Interviewer: The target is a DUF1330 domain-containing protein from Actinomycetes: MSAYVVIDLDVADAEGFQQYIDGVTPLIDKVGARNILVDPGTETLEGDWNPPTLVIHEFPSKQAVLDFWNSPEYEPYKDLRRKYSTVKVVVAEAN

The starting design is an 88-residue minibinder: SDEEKASKVNNAMYKFVVLLDEIKTAVATKKLTKADKERFTRSILKGFRKTLAAMKKAAGDNKELFEKAEAKLIEWKDEVLQMVREAN

This is the structural model for those sequences.
């Protein structure tokens, strides 16, 4: 069952963040994930939630997300991501 | 505030960075037809114009913020356009 990684993303430095994207794109491609949306212009309809950018990726499964997130290959990119951005991230299963 | 404007500008730029990354990946991993190169060129230029408009709105009256971001966006656009032109 597919899973969705939902990311509330605030990019503090888009130029620096390119380094993260360049390194992570091959890793995400290898696990079969795909980008569903990147929206820096979301509009809050209700509640106190105002993502600077909302990002959704689809993965083959929730386990695939957890394996990727905890993988040795991704680990160094967590520091790089944190240098140029702030995130809140959840994984949710499809019906 | 100037911090909020900078955040909105950077997040608008990030969407363009994602488009450019998709195109760079295709250039690096696929053999591109002439039609592919034309399509990528149009996508880059469309994405560039949309991003400039979003950055301008986000920067408001902070001209320095917009001008710095604009210079970077032009540099990235030209770099990837050149990669598309040179692709085999």
């Amino acid at each position: 069952m597919s899973a969705y990684v939902v990311i509330d993303l605030d990019v503090a430095d888009a130029e620096g963040f390119q380094q993260y994207i360049d390194g992570v794109t091959p890793l995400i491609d290898k696990v079969g994930a795909r980008n569903i949306l990147v929206d820096p212009g979301t509009e809050t309809l209700e509640g106190d939630w105002n993502p600077p950018t909302l990002v959704i990726h689809e993965f083959p499964s929730k386990q695939a997300v957890l394996d990727f997130w905890n993988s040795p290959e991704y680990e160094p990119y967590k520091d790089l991501r944190r240098k140029y951005s702030t995130v809140k991230v959840v994984v949710a299963e499809a019906n | 505030s100037d911090e909020e404007k900078a955040s909105k500008v950077n997040n608008a730029m990030y969407k363009f960075v994602v488009l450019l990354d998709e195109i760079k990946t295709a250039v690096a991993t696929k053999k591109l037809t002439k039609a592919d190169k034309e399509r990528f060129t149009r996508s880059i230029l469309k994405g560039f114009r949309k991003t400039l408009a979003a950055m301008k709105k986000a920067a408001g009256d902070n001209k320095e913020l917009f001008e710095k971001a604009e210079a970077k966006l032009i540099e990235w656009k030209d770099e990837v356009l050149q990669m598309v032109r040179e692709a085999n």

How does it sit?

Designer: Its first helix lies across the target's strands, loops and a helix. Binder Y14 rests on a largely hydrophobic patch, with polar contacts on either side. From the binder's third helix, W76 meets target A14, E15 and Q18. All structures and outcomes here are computed predictions, untested by experiment.

Interviewer: Any binding penalty from Y14Q in the binder?

Designer: Yes, a large predicted penalty. The tyrosine lies against target L9, V11, F17, I21, V38 and T53, whereas the glutamine variant has no reliable placement. A polar amide probably suits this greasy patch poorly.

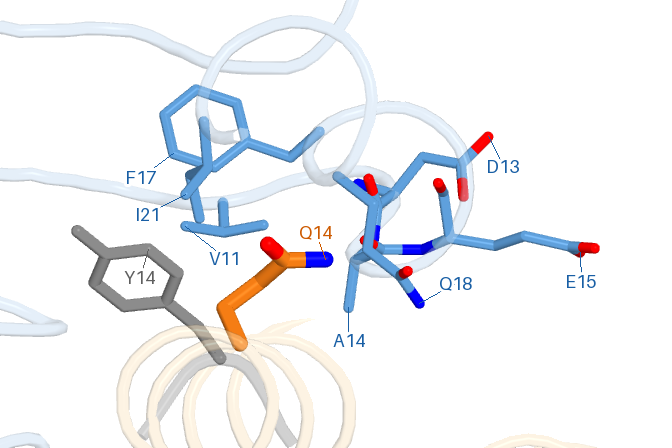
Y14Q overlaid on the earlier pose, with the old side chain gray, the new one orange, and target residues including V11, F17 and I21 blue. Here and below, any dashes link polar atoms that lie close in one sampled model; only those that persist from model to model count as bonds in the text.

Interviewer: True or false: a variant with K24H, T25N and K72S binds less tightly than the starting design.

Designer: True, it's predicted to bind less tightly. Binder K24 and K72 lose their salt bridges to target D22 and E15, while position 25 only grazes the target either way. Losing charge pairs may explain it, though no mutation is isolated.

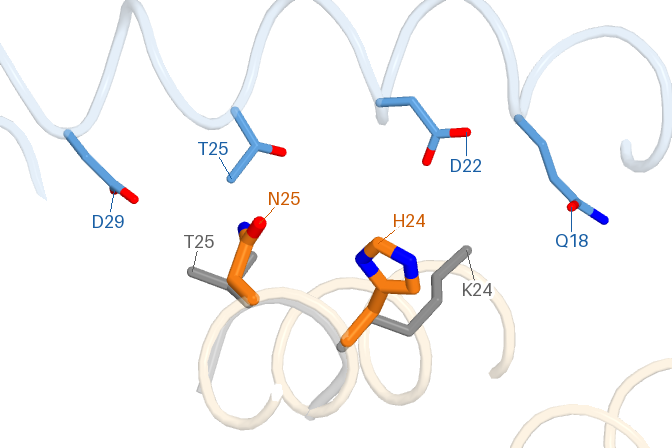
T25N and K24H near target Q18, D22, T25 and D29.

Interviewer: Assume N11F, A12V and K72L are introduced. Is binding predicted to drop?

Designer: Yes, steeply, and the pose becomes uncertain. Binder N11 hydrogen-bonds to target D10, T53 and the V11 backbone, which a phenyl ring cannot do. But the salt bridge to target E15 also goes, and position 12 grows beside target P40, so the cause is unresolved.

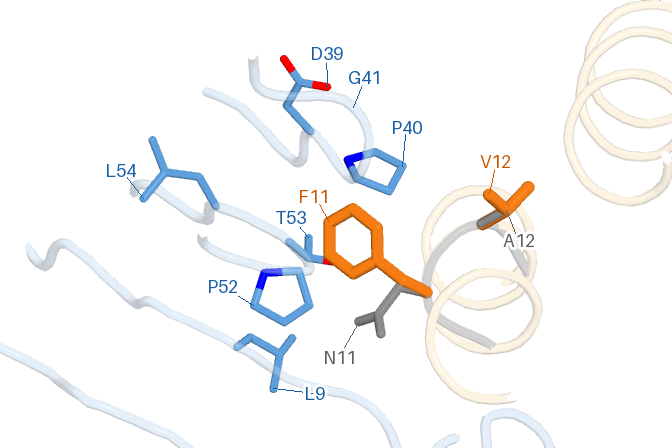
N11F and A12V overlaid on the earlier pose, near target P40, P52 and T53.

Interviewer: Is it true that D21E, K24R and K72G would leave binding unaffected?

Designer: No, predicted binding falls sharply, with no dependable pose. Binder D21 originally touches target I21 and hydrogen-bonds to target T25. The changes at 21 and 24 keep their charges but add reach, while glycine removes the pairing with target E15 and may loosen the third helix. Any of these could matter.

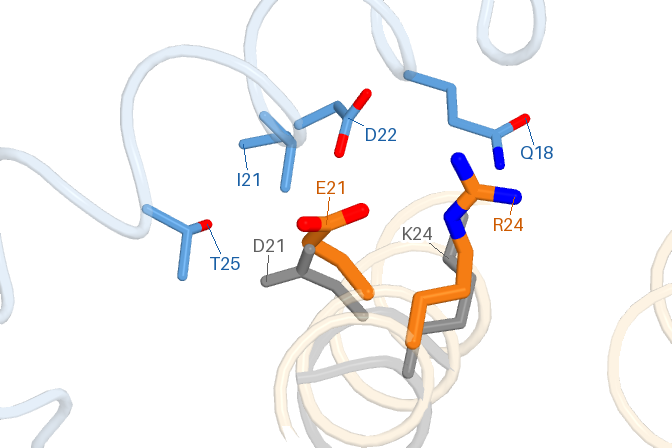
D21E and K24R beside target Q18, I21, D22 and T25.

Interviewer: Does N11H alone impair binding?

Designer: Yes, modelled binding is badly impaired, and the binder cannot be placed with confidence. Histidine can form hydrogen bonds, but its ring probably cannot reproduce asparagine's fit among target D10, V11 and T53.

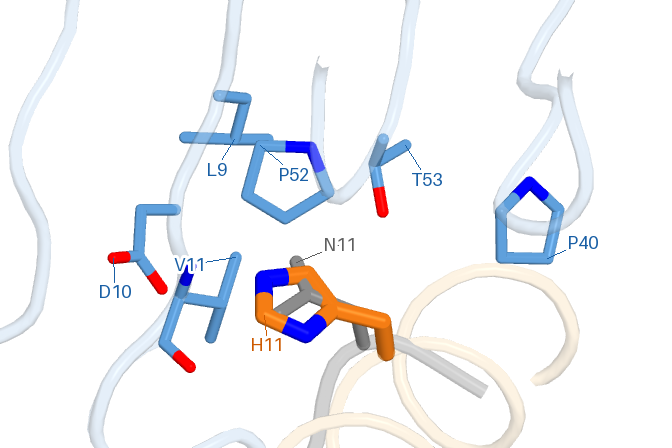
N11H among target D10, V11, P52 and T53.

Interviewer: Were the binder to carry S7D, how would it fare?

Designer: Likely far worse than the starting design, with no convincing pose. The serine hydrogen-bonds to target D10, and an aspartate would presumably repel that acid.

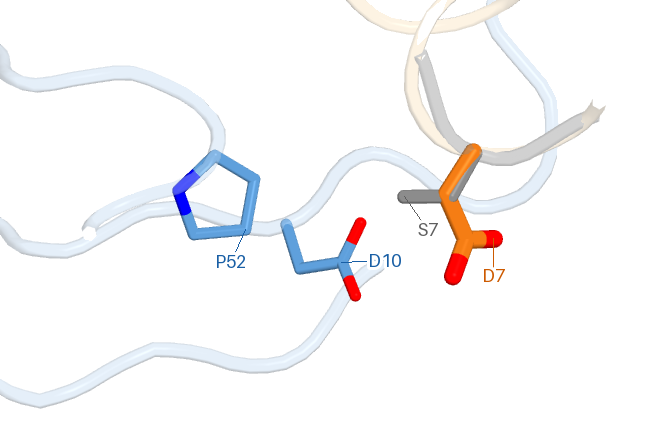
S7D overlaid on the earlier pose, near target D10 and P52.

Interviewer: Any binding penalty from A12L?

Designer: None; it's a predicted bonus, and this becomes the current lead. Alanine scarcely reaches the target's loop residue P40, while leucine settles against it. The added nonpolar contact plausibly explains the gain.

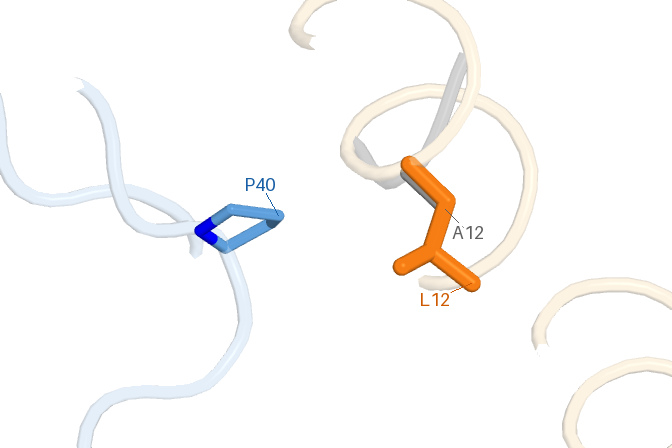
A12L beside target P40.

Interviewer: True or false: adding N11Q, V17R and E22I makes the current lead bind less tightly.

Designer: True, much less tightly in the prediction, and the pose is different. Binder position 11 loses its hydrogen bonds, position 17 leaves target I21 and only brushes Q18, and binder I22 meets target V38. The loss at 11 echoes the N11H trial, but the mutations cannot be separated here.

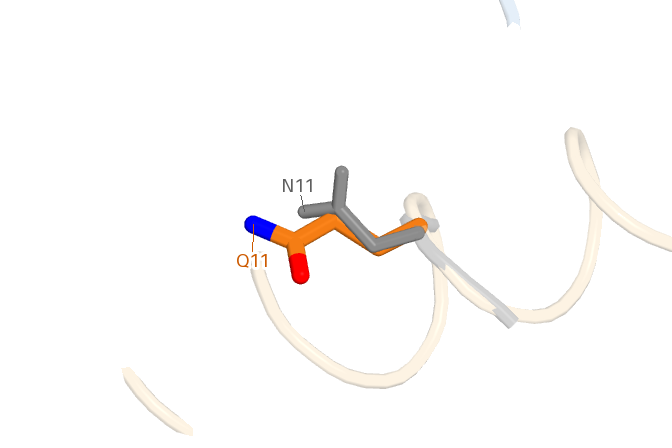
N11Q with the old binder overlaid on the new pose, and no target residue near enough to draw.

Interviewer: Assume N10L is introduced. Is binding predicted to drop?

Designer: Yes, greatly, leaving no trustworthy pose. Binder N10 rests against target A12 and D13 and hydrogen-bonds to the target backbone at A12 and A14. Leucine's side chain cannot make those bonds, which may be the cost.

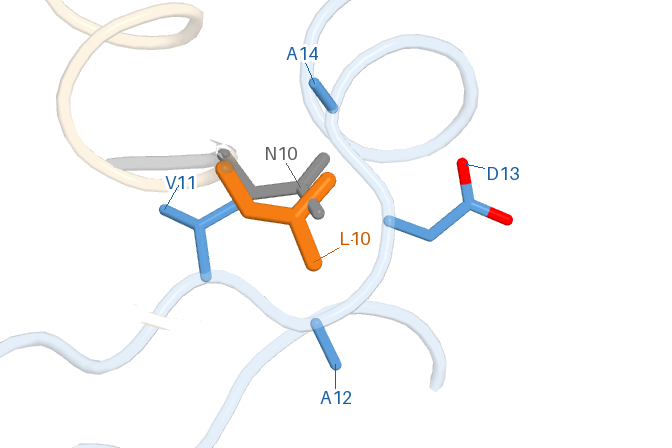
N10L beside target V11, A12, D13 and A14.

Interviewer: Is it true that N10E would leave binding unaffected?

Designer: No, computed binding drops heavily, and the placement is uncertain. In this setting, the longer, negative side chain may fit the target backbone poorly or be repelled by target D13.

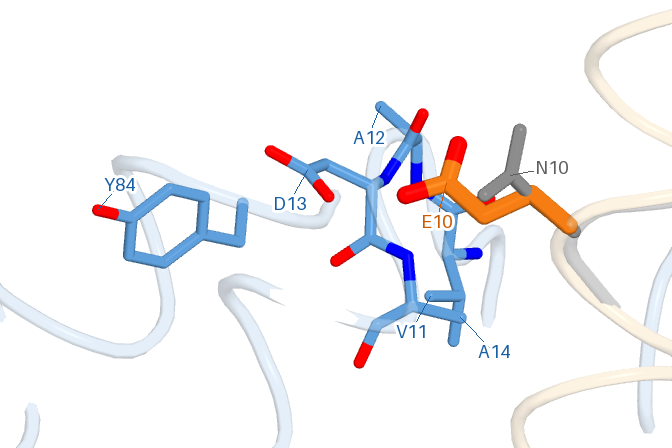
N10E overlaid on the earlier pose, near target A12, D13 and A14.

Interviewer: Does M13V impair binding?

Designer: Yes, predicted binding is impaired. Both side chains touch target A14, but binder V17 loses target I21 and binder W76 loses target A14. Methionine may help position its neighbours.

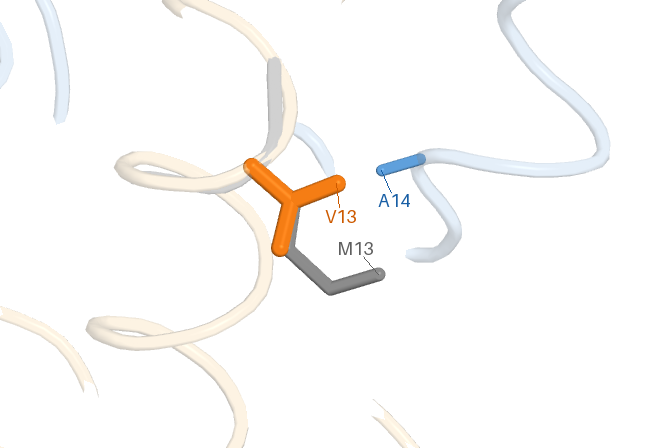
M13V beside target A14.

Interviewer: Were the binder to carry N10R, how would it fare?

Designer: Likely far worse than the current lead. Arginine still bonds to the target backbone, at V11 and A12 rather than A12 and A14, and binder V17 loses target I21. Those modest changes don't fully explain so large a drop.

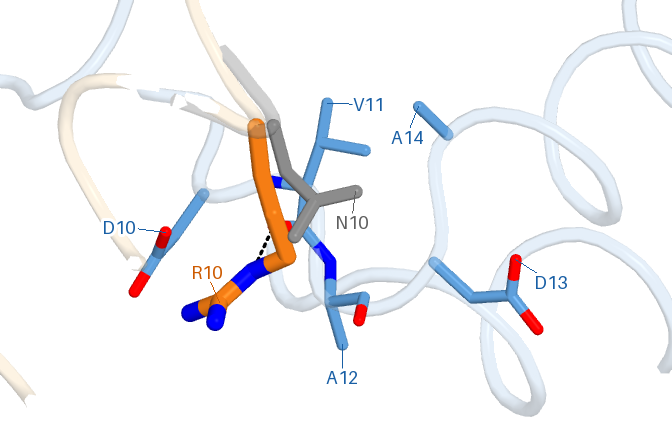
N10R near target V11, A12, D13 and A14.

Interviewer: Any binding penalty from N10K, N11S and V18W together?

Designer: Yes, a severe predicted penalty, with no clear pose. Both hydrogen-bonding asparagines go, and a bulky ring replaces the valine against target V38. Lost bonds and crowding are both plausible causes.

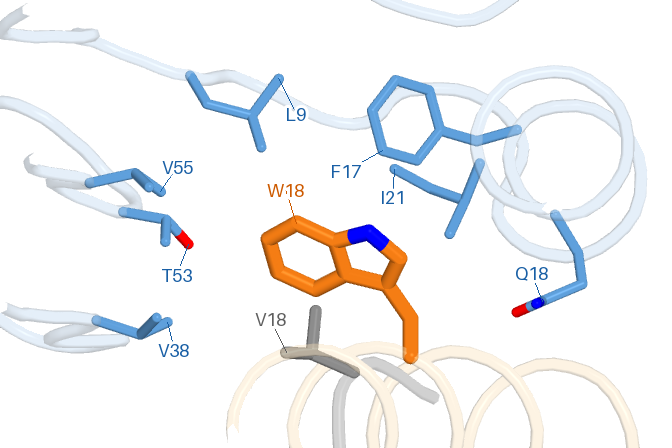
V18W near target F17, I21, V38 and T53.

Interviewer: True or false: the N10E, K15V and D21S variant binds less tightly than the current lead.

Designer: False; it's predicted to bind more tightly, and all three mutations carry forward. Binder S21 removes a negative charge beside target D22 and hydrogen-bonds to target D22, T25 and the I21 backbone. Binder T25 now meets target T25 and P26. Binder V15 keeps target P40 but gives up V38, and binder S7 and V18 lose their contacts too.

Interviewer: And E10, which fares so poorly alone?

Designer: It keeps the backbone bond to target A14, despite sitting near the negative target D13. Its companions apparently accommodate or offset it. S21 is an appealing explanation, but nothing separates it from V15.

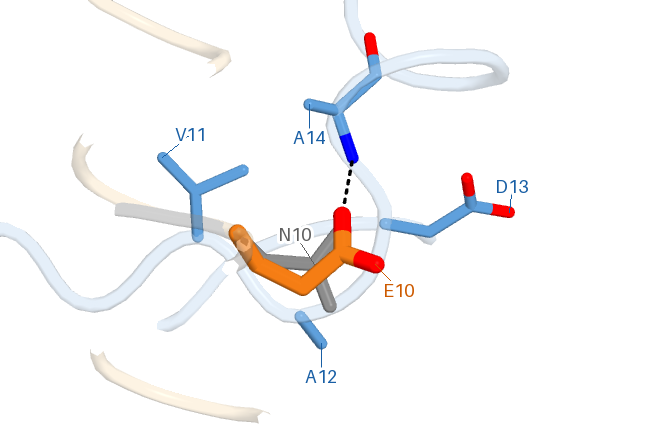
N10E beside target V11, A12, D13 and A14.

Interviewer: Assume Y14V is introduced. Is binding predicted to drop?

Designer: No, it's predicted to rise, making this the current lead. Valine keeps only target V11 from tyrosine's broad patch. Binder M13, V18 and K24 gain contacts with target A14, V38 and Q18 respectively, while binder V17 and K72 stop packing against target I21 and E15. A smaller residue may let the helix reseat. Unlike glutamine, valine stays hydrophobic, although the surrounding sequence also differs between those trials.

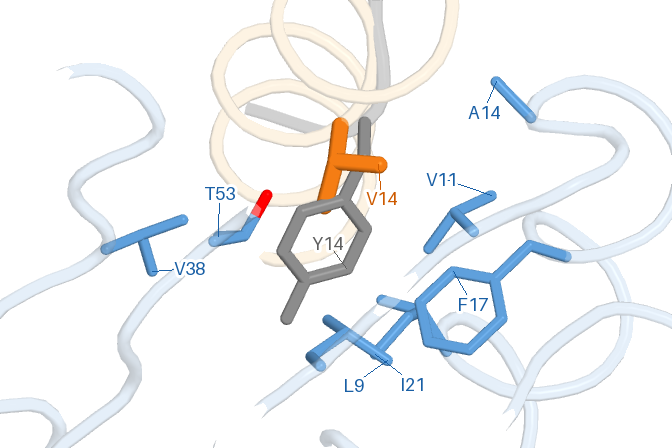
Y14V near target L9, V11, F17, I21 and V38.

Interviewer: Is it true that S21V would leave binding unaffected?

Designer: No, expected binding drops sharply, so serine stays. Valine touches target I21 and T25 but cannot make serine's hydrogen bonds. The pose shifts, and binder E10 loses its contacts. New packing by binder V14, V15 and V18 apparently fails to compensate.

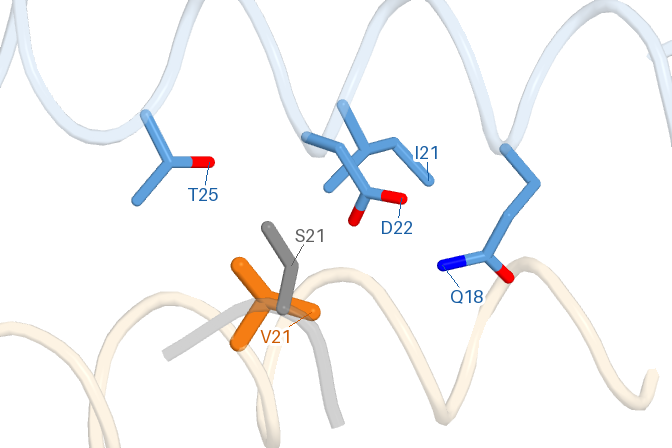
S21V beside target Q18, I21, D22 and T25.

Interviewer: Which design is best overall?

Designer: The one carrying N10E, A12L, Y14V, K15V and D21S, with a confidently modelled interface and far better predicted binding than the start: SDEEKASKVENLMVVFVVLLSEIKTAVATKKLTKADKERFTRSILKGFRKTLAAMKKAAGDNKELFEKAEAKLIEWKDEVLQMVREAN

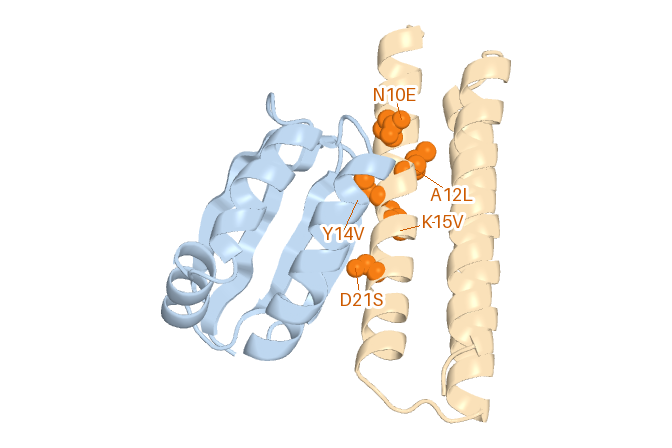
The final complex, with the target pale blue, the binder pale orange and side chains changed from the start as orange spheres.

Interviewer: What does this target want from a binder?

Designer: The predictions favor a helix with a compact hydrophobic middle between well-fitted polar contacts. On one side, binder N11 bonds to target D10, V11 and T53. On the other, a small hydroxyl at binder 21 bonds to the target helix, and binder K24 pairs with target D22. Between them, binder L12 and V15 cover target P40, while binder V14 and V18 meet target V11 and V38. Binder M13, V17 and W76 rest against the target helix around A14 and Q18.

They disfavor replacing binder N11, an acid at 7, valine at 13 or 21, and glutamine at 14. Binder position 10 depends on context: every lone replacement tried for asparagine fares far worse, yet glutamate is accommodated alongside V15 and S21.